# Fitting a nanobody to the surface of a PIN-family toxin

A binder at this site has to cover hydrophobic side chains that lie among charged ones, while also satisfying the polar backbone of an exposed strand and its neighboring loops. The target is the PIN-family toxin component of a Bacteroidales toxin-antitoxin system, and the binder is a nanobody. Everything here, structures and outcomes alike, is an in silico prediction based on how a model rates the interface, and none of it is measured.

Target sequence: MRVYLDTNILAFLVGQDKGESISRDVMELLQDYEVVLLSSAVCFQELVHLVQIGKLRRPDCRDVGKAAAEALQVLEDYGIKMMPVSEKHIRRLVELPLYEDHRDPNDRLIIAQAICDRIPLVSSDQKFVRYGRYGLELIFNRR

Starting nanobody: QVQLQESGGGLVQAGGSLRLSCAASGNTYKLFGLGWYRQAPGKEREFVAAIFTGDLTDYADSVKGRFTISRDNAKNTVYLQMNSLKPEDTAVYYCASLTGTYWGQGTQVTVSS

Folding the sequences together gives this model.
């Protein structure tokens, strides 16, 4: 079984940001050795950005120049595979509606990628439920 | 693999109620959400309702307030409670996984005026 992880789940795994809670059901999924953990290259880019601008602090890391590389190593050690964005994902994005209260291009691309690949997406954002009718299988992480 | 089985369809008078069931069997640990879709003769299949993990739900505007989706995890069953039925609700109702990978065979709902 394969699952996509959104940026907030990645942030929990690498940072000291204790504000993001992982529900019991999602934690069991993350610890299941039969589950293949994936994340979009877009989510990895967002994670690196959060570390580099200082919004996501790594434990015991004082060198900002090394913090992003260390974060990527932590995700690699968890066995999380970075999934590239390809033309088919962009073409699927064209078919997604644009909601007035959800215009984030990264979120929409992450959603389109999960729909196109037919892989469930783990996220804490309940606004994503409205993409279910377009093929998104949301695994909701209740904080 | 997963099998989906709908039941509970039938003939009902306008203003009446009906409850559909979708029983899931097989490798159900692969299902994190289920949806109801419907198709009237000569029309494209349309979304009706979905239920996700954490009991989050979504509804088509045409059924909001009249239909309620729910589930019983112990029975691996999702329900669609349909109230205040109208002739335009007449269709074959399908249960499906939200990715579109698994589909039931459908159950007929007919609402007479």
């Amino acid at each position: 079984m394969r699952v996509y992880l959104d940026t907030n789940i990645l942030a929990f795994l690498v940072g000291q940001d204790k504000g993001e809670s992982i529900s019991r059901d999602v934690m069991e999924l993350l610890q299941d050795y039969e589950v293949v953990l994936l994340s979009s290259a877009v989510c990895f880019q967002e994670l690196v950005h959060l570390v580099q601008i200082g919004k996501l602090r790594r434990p015991d890391c004082r060198d900002v120049g090394k913090a992003a590389a260390e974060a990527l190593q932590v995700l690699e050690d968890y066995g999380i595979k970075m999934m590239p964005v390809s033309e088919k994902h962009i073409r699927r994005l064209v078919e997604l509606p644009l909601y007035e209260d959800h215009r984030d291009p990264n979120d929409r691309l992450i959603i389109a990628q999960a729909i196109c690949d037919r892989i469930p997406l783990v996220s804490s954002d309940q606004k994503f439920v409205r993409y279910g009718r377009y093929g998104l299988e949301l695994i909701f992480n209740r904080r | 693999q997963v099998q989906l089985q709908e039941s509970g369809g039938g003939l009902v008078q306008a203003g009446g109620s009906l409850r559909l069931s979708c029983a899931a069997s097989g490798n159900t640990y692969k299902l994190f959400g289920l949806g109801w879709y419907r198709q009237a003769p000569g029309k494209e299949r349309e979304f009706v309702a979905a239920i996700f993990t954490g009991d989050l739900t979504d509804y088509a505007d045409s059924v909001k307030g009249r239909f309620t989706i729910s589930r019983d995890n112990a029975k691996n069953t999702v329900y669609l409670q349909m109230n205040s039925l109208k002739p335009e609700d007449t269709a074959v109702y399908y249960c499906a996984s939200l990715t579109g990978t698994y589909w039931g065979q459908g159950t007929q709902v007919t609402v007479s005026s």

Numbering is sequential along each chain, with no antibody scheme applied. Replacements are always in the nanobody, and each candidate is built from and compared with the incumbent, the best design so far.

At the start, CDR2 sets Phe52 and Leu56 against the target's Val129 and its neighbors, and Asp58 forms a salt bridge with target Arg133. In CDR1, Phe32 lies on the target's Met1, Pro120, Glu137 and Ile139, while CDR3 reaches target Arg118 and Glu137.

## CDR2 between helix and strand

The first candidate carries L56I, and computed binding goes down sharply. Leu56 bridges the target's Gln126 and Val129, on a helix, and Phe140, on a strand. With isoleucine there is no reliable docking arrangement. The two are isomers, so the likely problem is shape: isoleucine branches closer to the backbone.

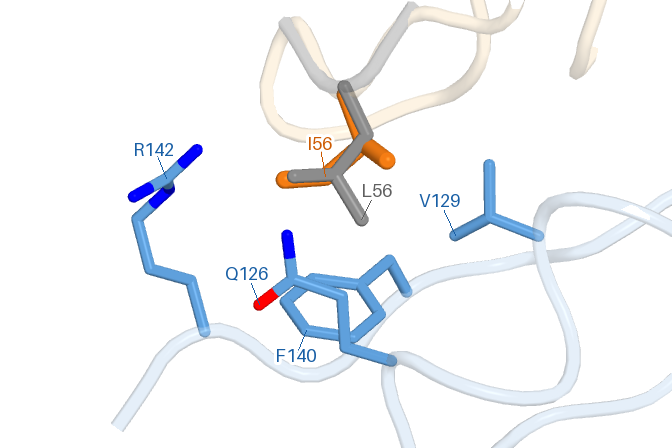
L56I near target Gln126, Val129, Phe140 and Arg142, with the old side chain in gray, the new one in orange and target residues in blue. Here and below, any dashes link polar atoms that lie close in one sampled model; the text goes by what most predictions agree on, which may be fewer bonds.

L56F together with T99I ranks far lower. An aromatic ring replaces the bridging leucine, and in CDR3 the threonine that lies against target Arg118 and Glu137 gives up its hydroxyl. The model cannot place this nanobody with confidence, and the two effects cannot be separated here.

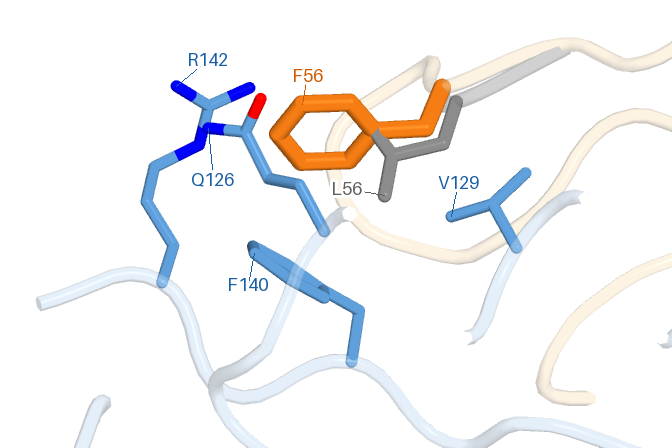
L56F beside target Gln126, Val129, Phe140 and Arg142.

## CDR1 and CDR3 at the rim

With Y29L and T101N, the modelled interface improves. The nanobody's Tyr29 only grazes target Met1, whereas leucine settles against it, a natural pairing of aliphatic and thioether side chains. In CDR3, Thr101 hardly reaches target Arg118, but the longer asparagine hydrogen bonds to its backbone. The binder's Phe32 loses its contact with target Pro120. Either replacement could account for the gain, and both pass into the new incumbent.

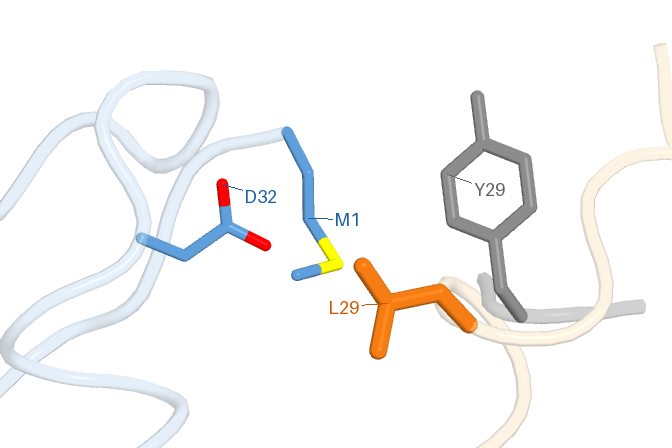
Y29L near the target's Met1 and Asp32.

## CDR2 around Phe140

L56I, now in this background, is predicted to destabilize the complex severely. Leucine's packing on target Gln126, Val129 and Phe140 again gives way to an uncertain placement, so the changes at the rim do not rescue isoleucine.

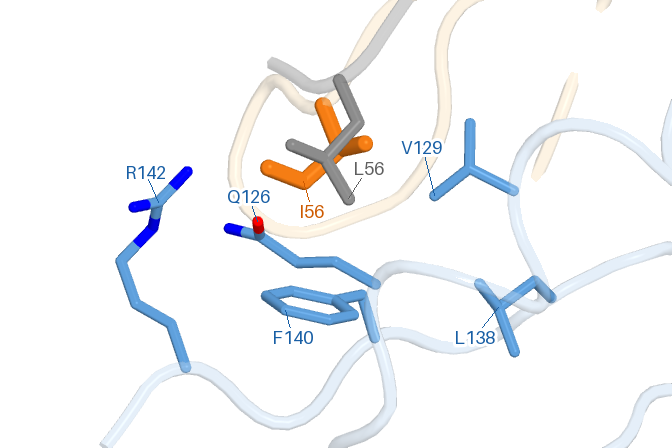
L56I among target Gln126, Val129, Leu138, Phe140 and Arg142.

Pairing L56Q with S97E sends computed binding steeply down. Glutamine brings a polar amide to a largely hydrophobic patch. Ser97 only brushes target Glu137, and a glutamate there could put like charges close together. Both are plausible liabilities, but without a dependable model of the complex neither can be singled out.

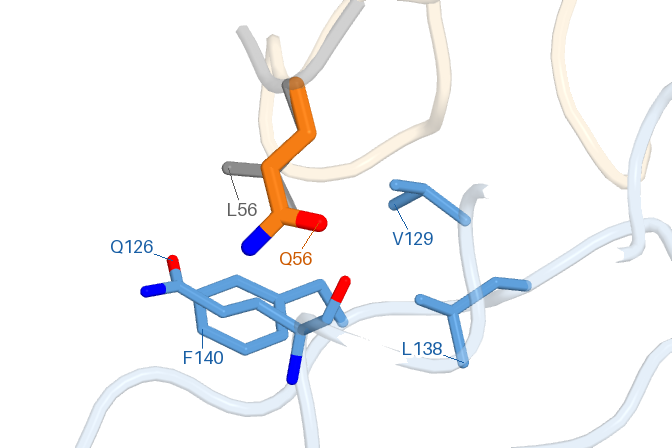
L56Q laid onto the earlier design's pose, with target Gln126, Val129, Leu138 and Phe140.

The L56P candidate ranks far below the incumbent and finds no convincing position on the target. Proline lacks leucine's reach toward target Val129 and Phe140, and its ring restricts the backbone, which may also distort CDR2.

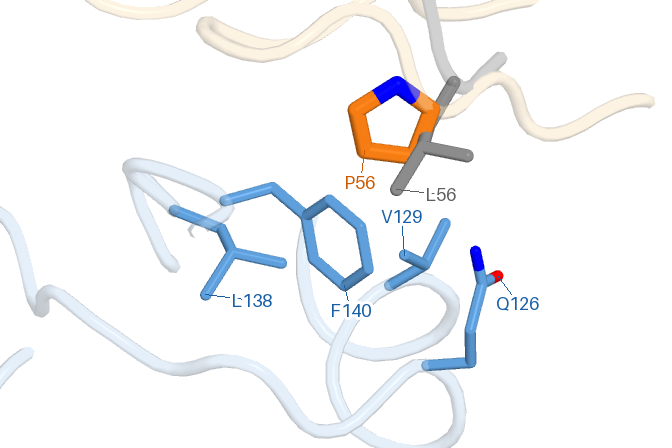
L56P near target Gln126, Val129, Leu138 and Phe140.

G54A is predicted to stabilize the complex. In the incumbent, Gly54 makes only glancing contact with target Phe140 and Arg142. Alanine's methyl group packs against Phe140, and in CDR3 Leu98 gains a backbone hydrogen bond to target Glu137. The methyl probably fills a small gap beside the ring, and it may also limit the loop's flexibility. Ala54 is carried forward.

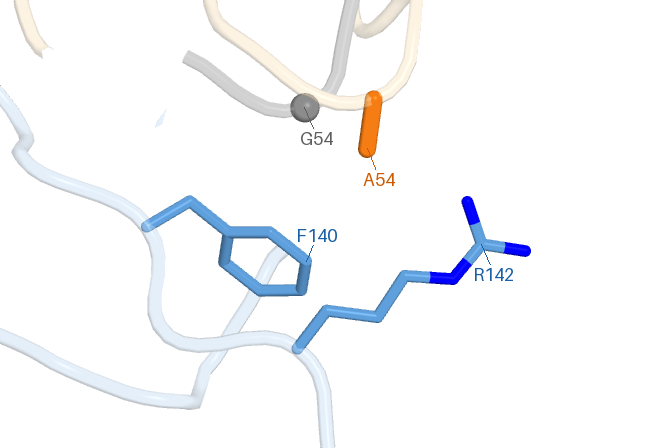
G54A beside target Phe140 and Arg142.

## CDR1 and the neighboring helix

F32W takes computed binding up. Phenylalanine lies on the target's Met1, Glu137 and Ile139, and in this incumbent touches Pro120 again. Tryptophan keeps Ile139 but trades the others for Asp25, Val26 and Leu29 on a target helix, while the binder's Thr99 picks up Pro120.

There are costs. The binder's Lys30 loses a salt bridge to target Glu28, and Gly33 and Leu98 lose their backbone hydrogen bonds to target Glu137. Presumably the broad indole, spanning helix and strand, buries enough hydrophobic surface to outweigh them. Trp32 joins the incumbent.

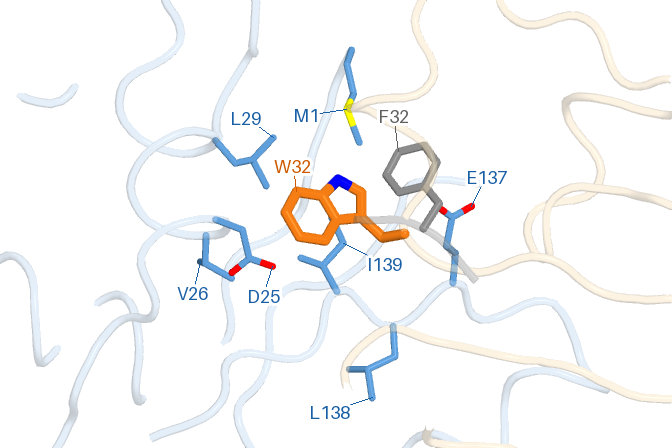
F32W with the target's Met1, Asp25, Val26, Leu29, Glu137, Leu138 and Ile139.

## CDR2 along the Val129 helix

With L56W, the modelled interface deteriorates badly, and no well-defined complex emerges. The space that leucine occupies between target Gln126, Val129 and Phe140 is probably too confined for an indole.

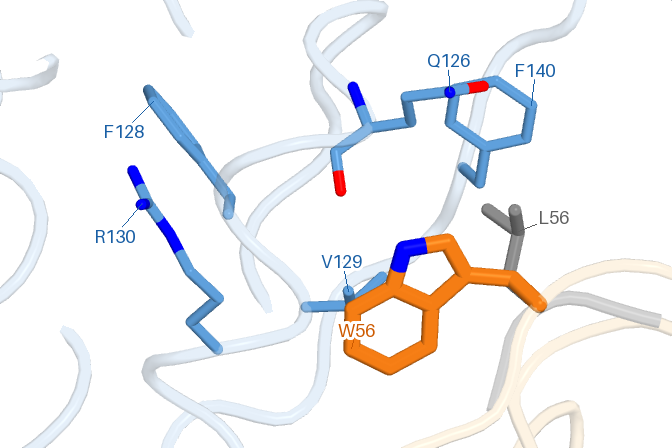
L56W laid onto the earlier design's pose, near target Gln126, Phe128, Val129, Arg130 and Phe140.

D58E ranks much lower. Glutamate preserves aspartate's salt bridge to target Arg133 and adds packing on Arg130, so locally little seems amiss. Elsewhere, the binder's Gly33 recovers its hydrogen bond to target Glu137, Phe52 gains target Gly132, and Thr53 gains target Ile139. But Trp32 leaves the target's Asp25, Val26 and Leu29. One reading is that the extra methylene shifts the whole nanobody, sacrificing the CDR1 packing to keep the ion pair.

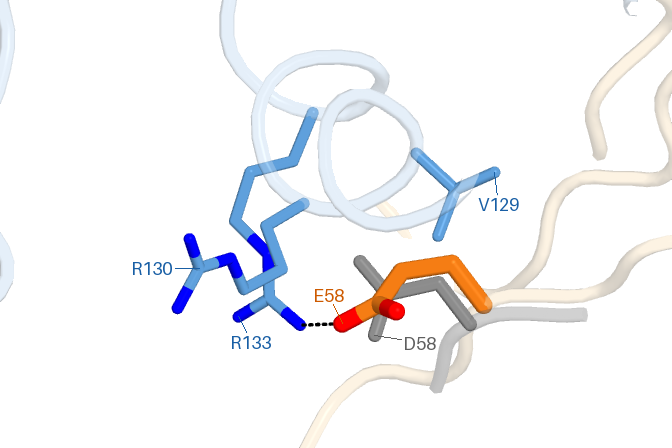
D58E beside target Val129, Arg130 and Arg133.

L56F on its own lowers computed binding by a wide margin. This time the complex is modelled clearly, and phenylalanine touches the same target residues as leucine: Gln126, Val129 and Phe140. However, the binder's Ala54 comes off Phe140 and Trp32 comes off target Val26. New contacts from Trp32 to target Glu137 and from Phe52 to target Gly132 do not compensate. The ring seems to be accommodated at its neighbors' expense.

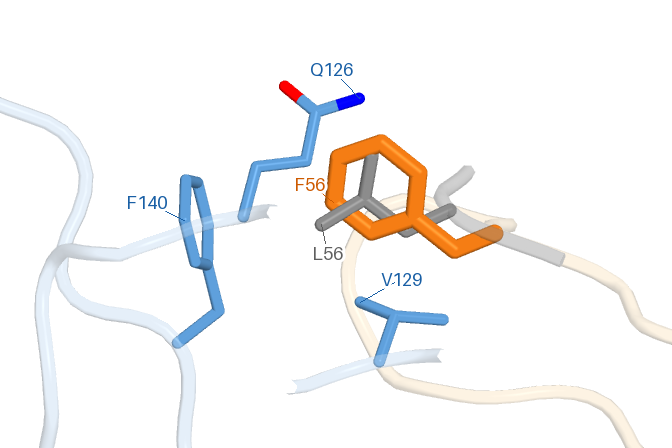
L56F against target Gln126, Val129 and Phe140.

A54D combined with L98S is predicted to be strongly destabilizing. Aspartate puts a charge where the methyl meets target Phe140, and serine removes most of the side chain that covers target Gly132 and Glu137. Both exchange nonpolar packing for a polar group. The binding mode becomes uncertain, and their separate shares of the loss are unknown.

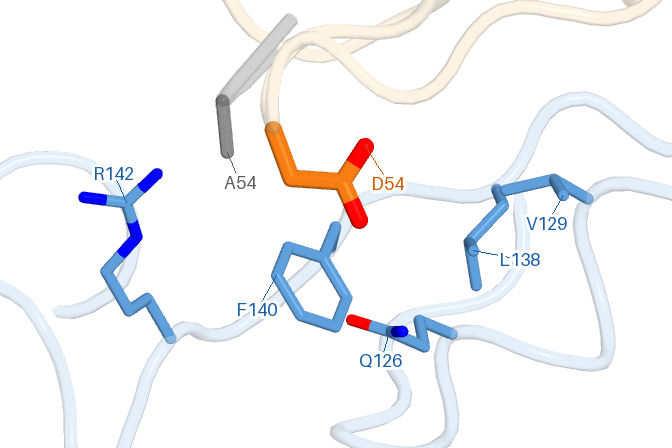
A54D laid onto the earlier design's pose, with target Gln126, Val129, Leu138, Phe140 and Arg142.

For L56R, computed binding drops a long way, and the model settles on no trustworthy arrangement. Arginine's long, charged side chain is probably a poor match for target Val129 and Phe140, especially with target arginines nearby.

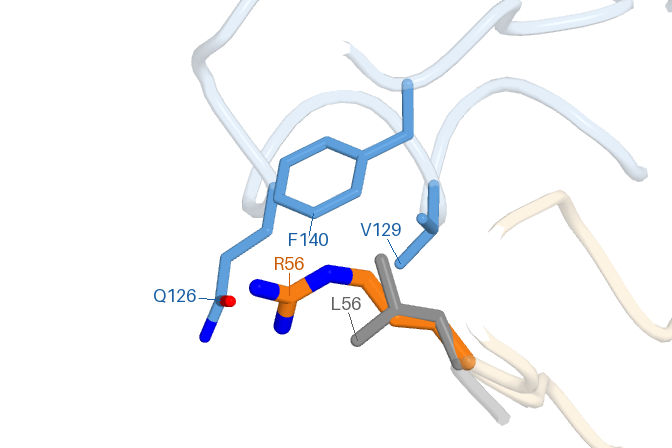
L56R laid onto the earlier design's pose, near target Gln126, Val129 and Phe140.

The modelled interface deteriorates greatly with F52E. Phe52 covers target Val129 and Leu138, and with glutamate the docking is no longer reliable. A carboxylate there would have to shed water against aliphatic side chains that offer nothing in return, which likely explains the result.

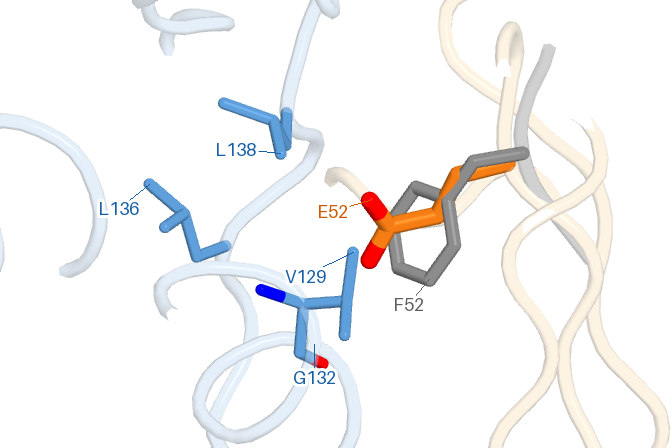
F52E laid onto the earlier design's pose, with target Val129, Gly132, Leu136 and Leu138.

## CDR1 beside Trp32

L31Y ranks far lower than the incumbent. Leu31 has no consistent contact with the target, whereas tyrosine packs on the target's Met1 and Leu29. The binder also gains hydrogen bonds from Gly33 to target Glu137 and from Thr53 to the backbone of target Phe140, plus Phe52 packing on target Gly132. Yet Trp32 loses the target's Asp25, Val26 and Leu29, as it does with D58E. Tyrosine appears to compete for the helix surface that the indole uses to better effect.

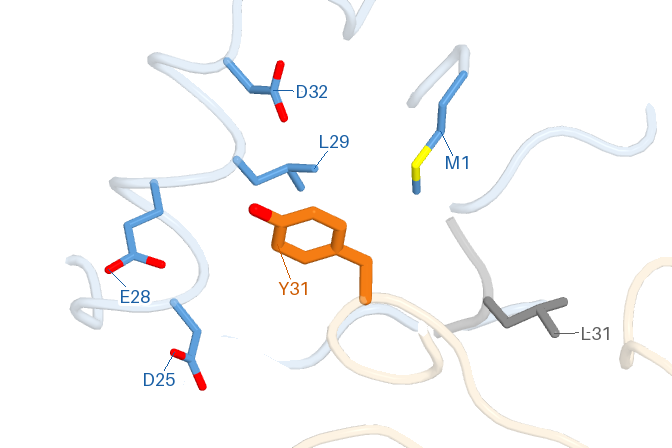
L31Y, with the old binder laid onto the new pose, near the target's Met1, Asp25, Glu28, Leu29 and Asp32.

Computed binding goes down with K30F. Neither lysine nor phenylalanine holds a lasting contact with the target here, although Trp32 slips off target Val26. An indirect effect on CDR1 is possible, but the contacts do not establish a cause.

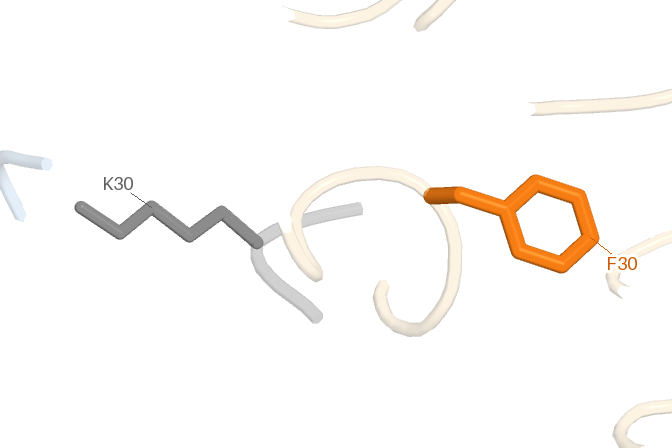
K30F, with the old binder laid onto the new pose and no target residue close enough to be drawn.

K30R with L56F is predicted to destabilize the complex heavily, and the nanobody's placement is unresolved. Arginine keeps the charge at a position with no stable target partner, while phenylalanine again replaces the leucine against target Gln126, Val129 and Phe140. Since L56F alone causes a large drop in this background, the result says little about arginine.

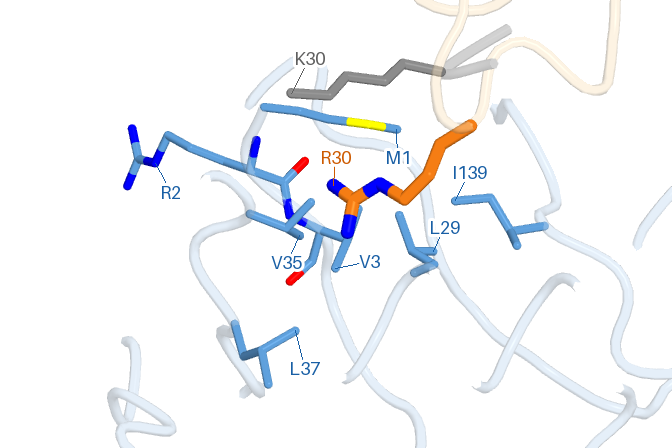
K30R laid onto the earlier design's pose, with the target's Met1, Arg2, Val3, Leu29, Val35, Leu37 and Ile139.

## The assembled interface

The best design overall carries Y29L, F32W, G54A and T101N. It ranks far higher than the starting nanobody, and its interface is predicted with confidence.

Final nanobody: QVQLQESGGGLVQAGGSLRLSCAASGNTLKLWGLGWYRQAPGKEREFVAAIFTADLTDYADSVKGRFTISRDNAKNTVYLQMNSLKPEDTAVYYCASLTGNYWGQGTQVTVSS

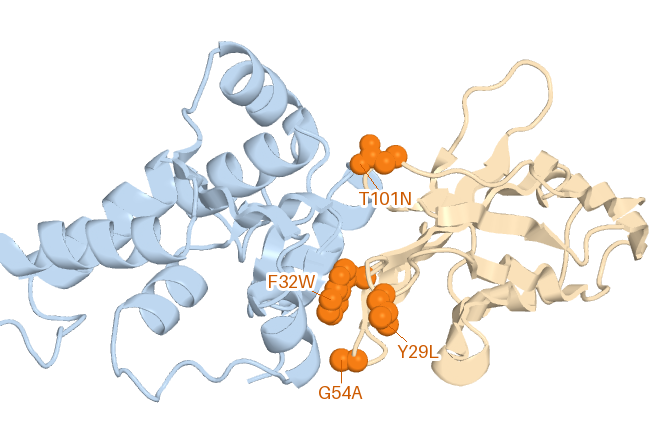
The whole final complex, with the target in pale blue, the binder in pale orange and the side chains that differ from the start as orange spheres.

The predictions favor closely fitted hydrophobic side chains in CDR2: Phe52 over target Val129 and Leu138, a small Ala54 against target Phe140, and Leu56 between target Gln126, Val129 and Phe140. Every candidate that replaces Leu56 ranks far lower, even with an isomer. In CDR1 they favor the large aromatic Trp32, spanning target Ile139 and the helix bearing Asp25, Val26 and Leu29.

Polar contacts frame this packing. The short acidic Asp58 pairs with target Arg133, which the binder's Phe47 and the backbone of Tyr59 also engage. In CDR3, Leu98 covers target Gly132 and Glu137, while Asn101 and the backbones of Thr99 and Gly100 hydrogen bond to target Arg118. Asn101 and the binder's Leu29 are supported only as a pair.

The predictions argue against charge on the hydrophobic patch, a change of shape at position 56, a longer acid at 58, and aromatic rings at 30 or 31. Added contacts deserve suspicion whenever they come with Trp32 leaving its helix.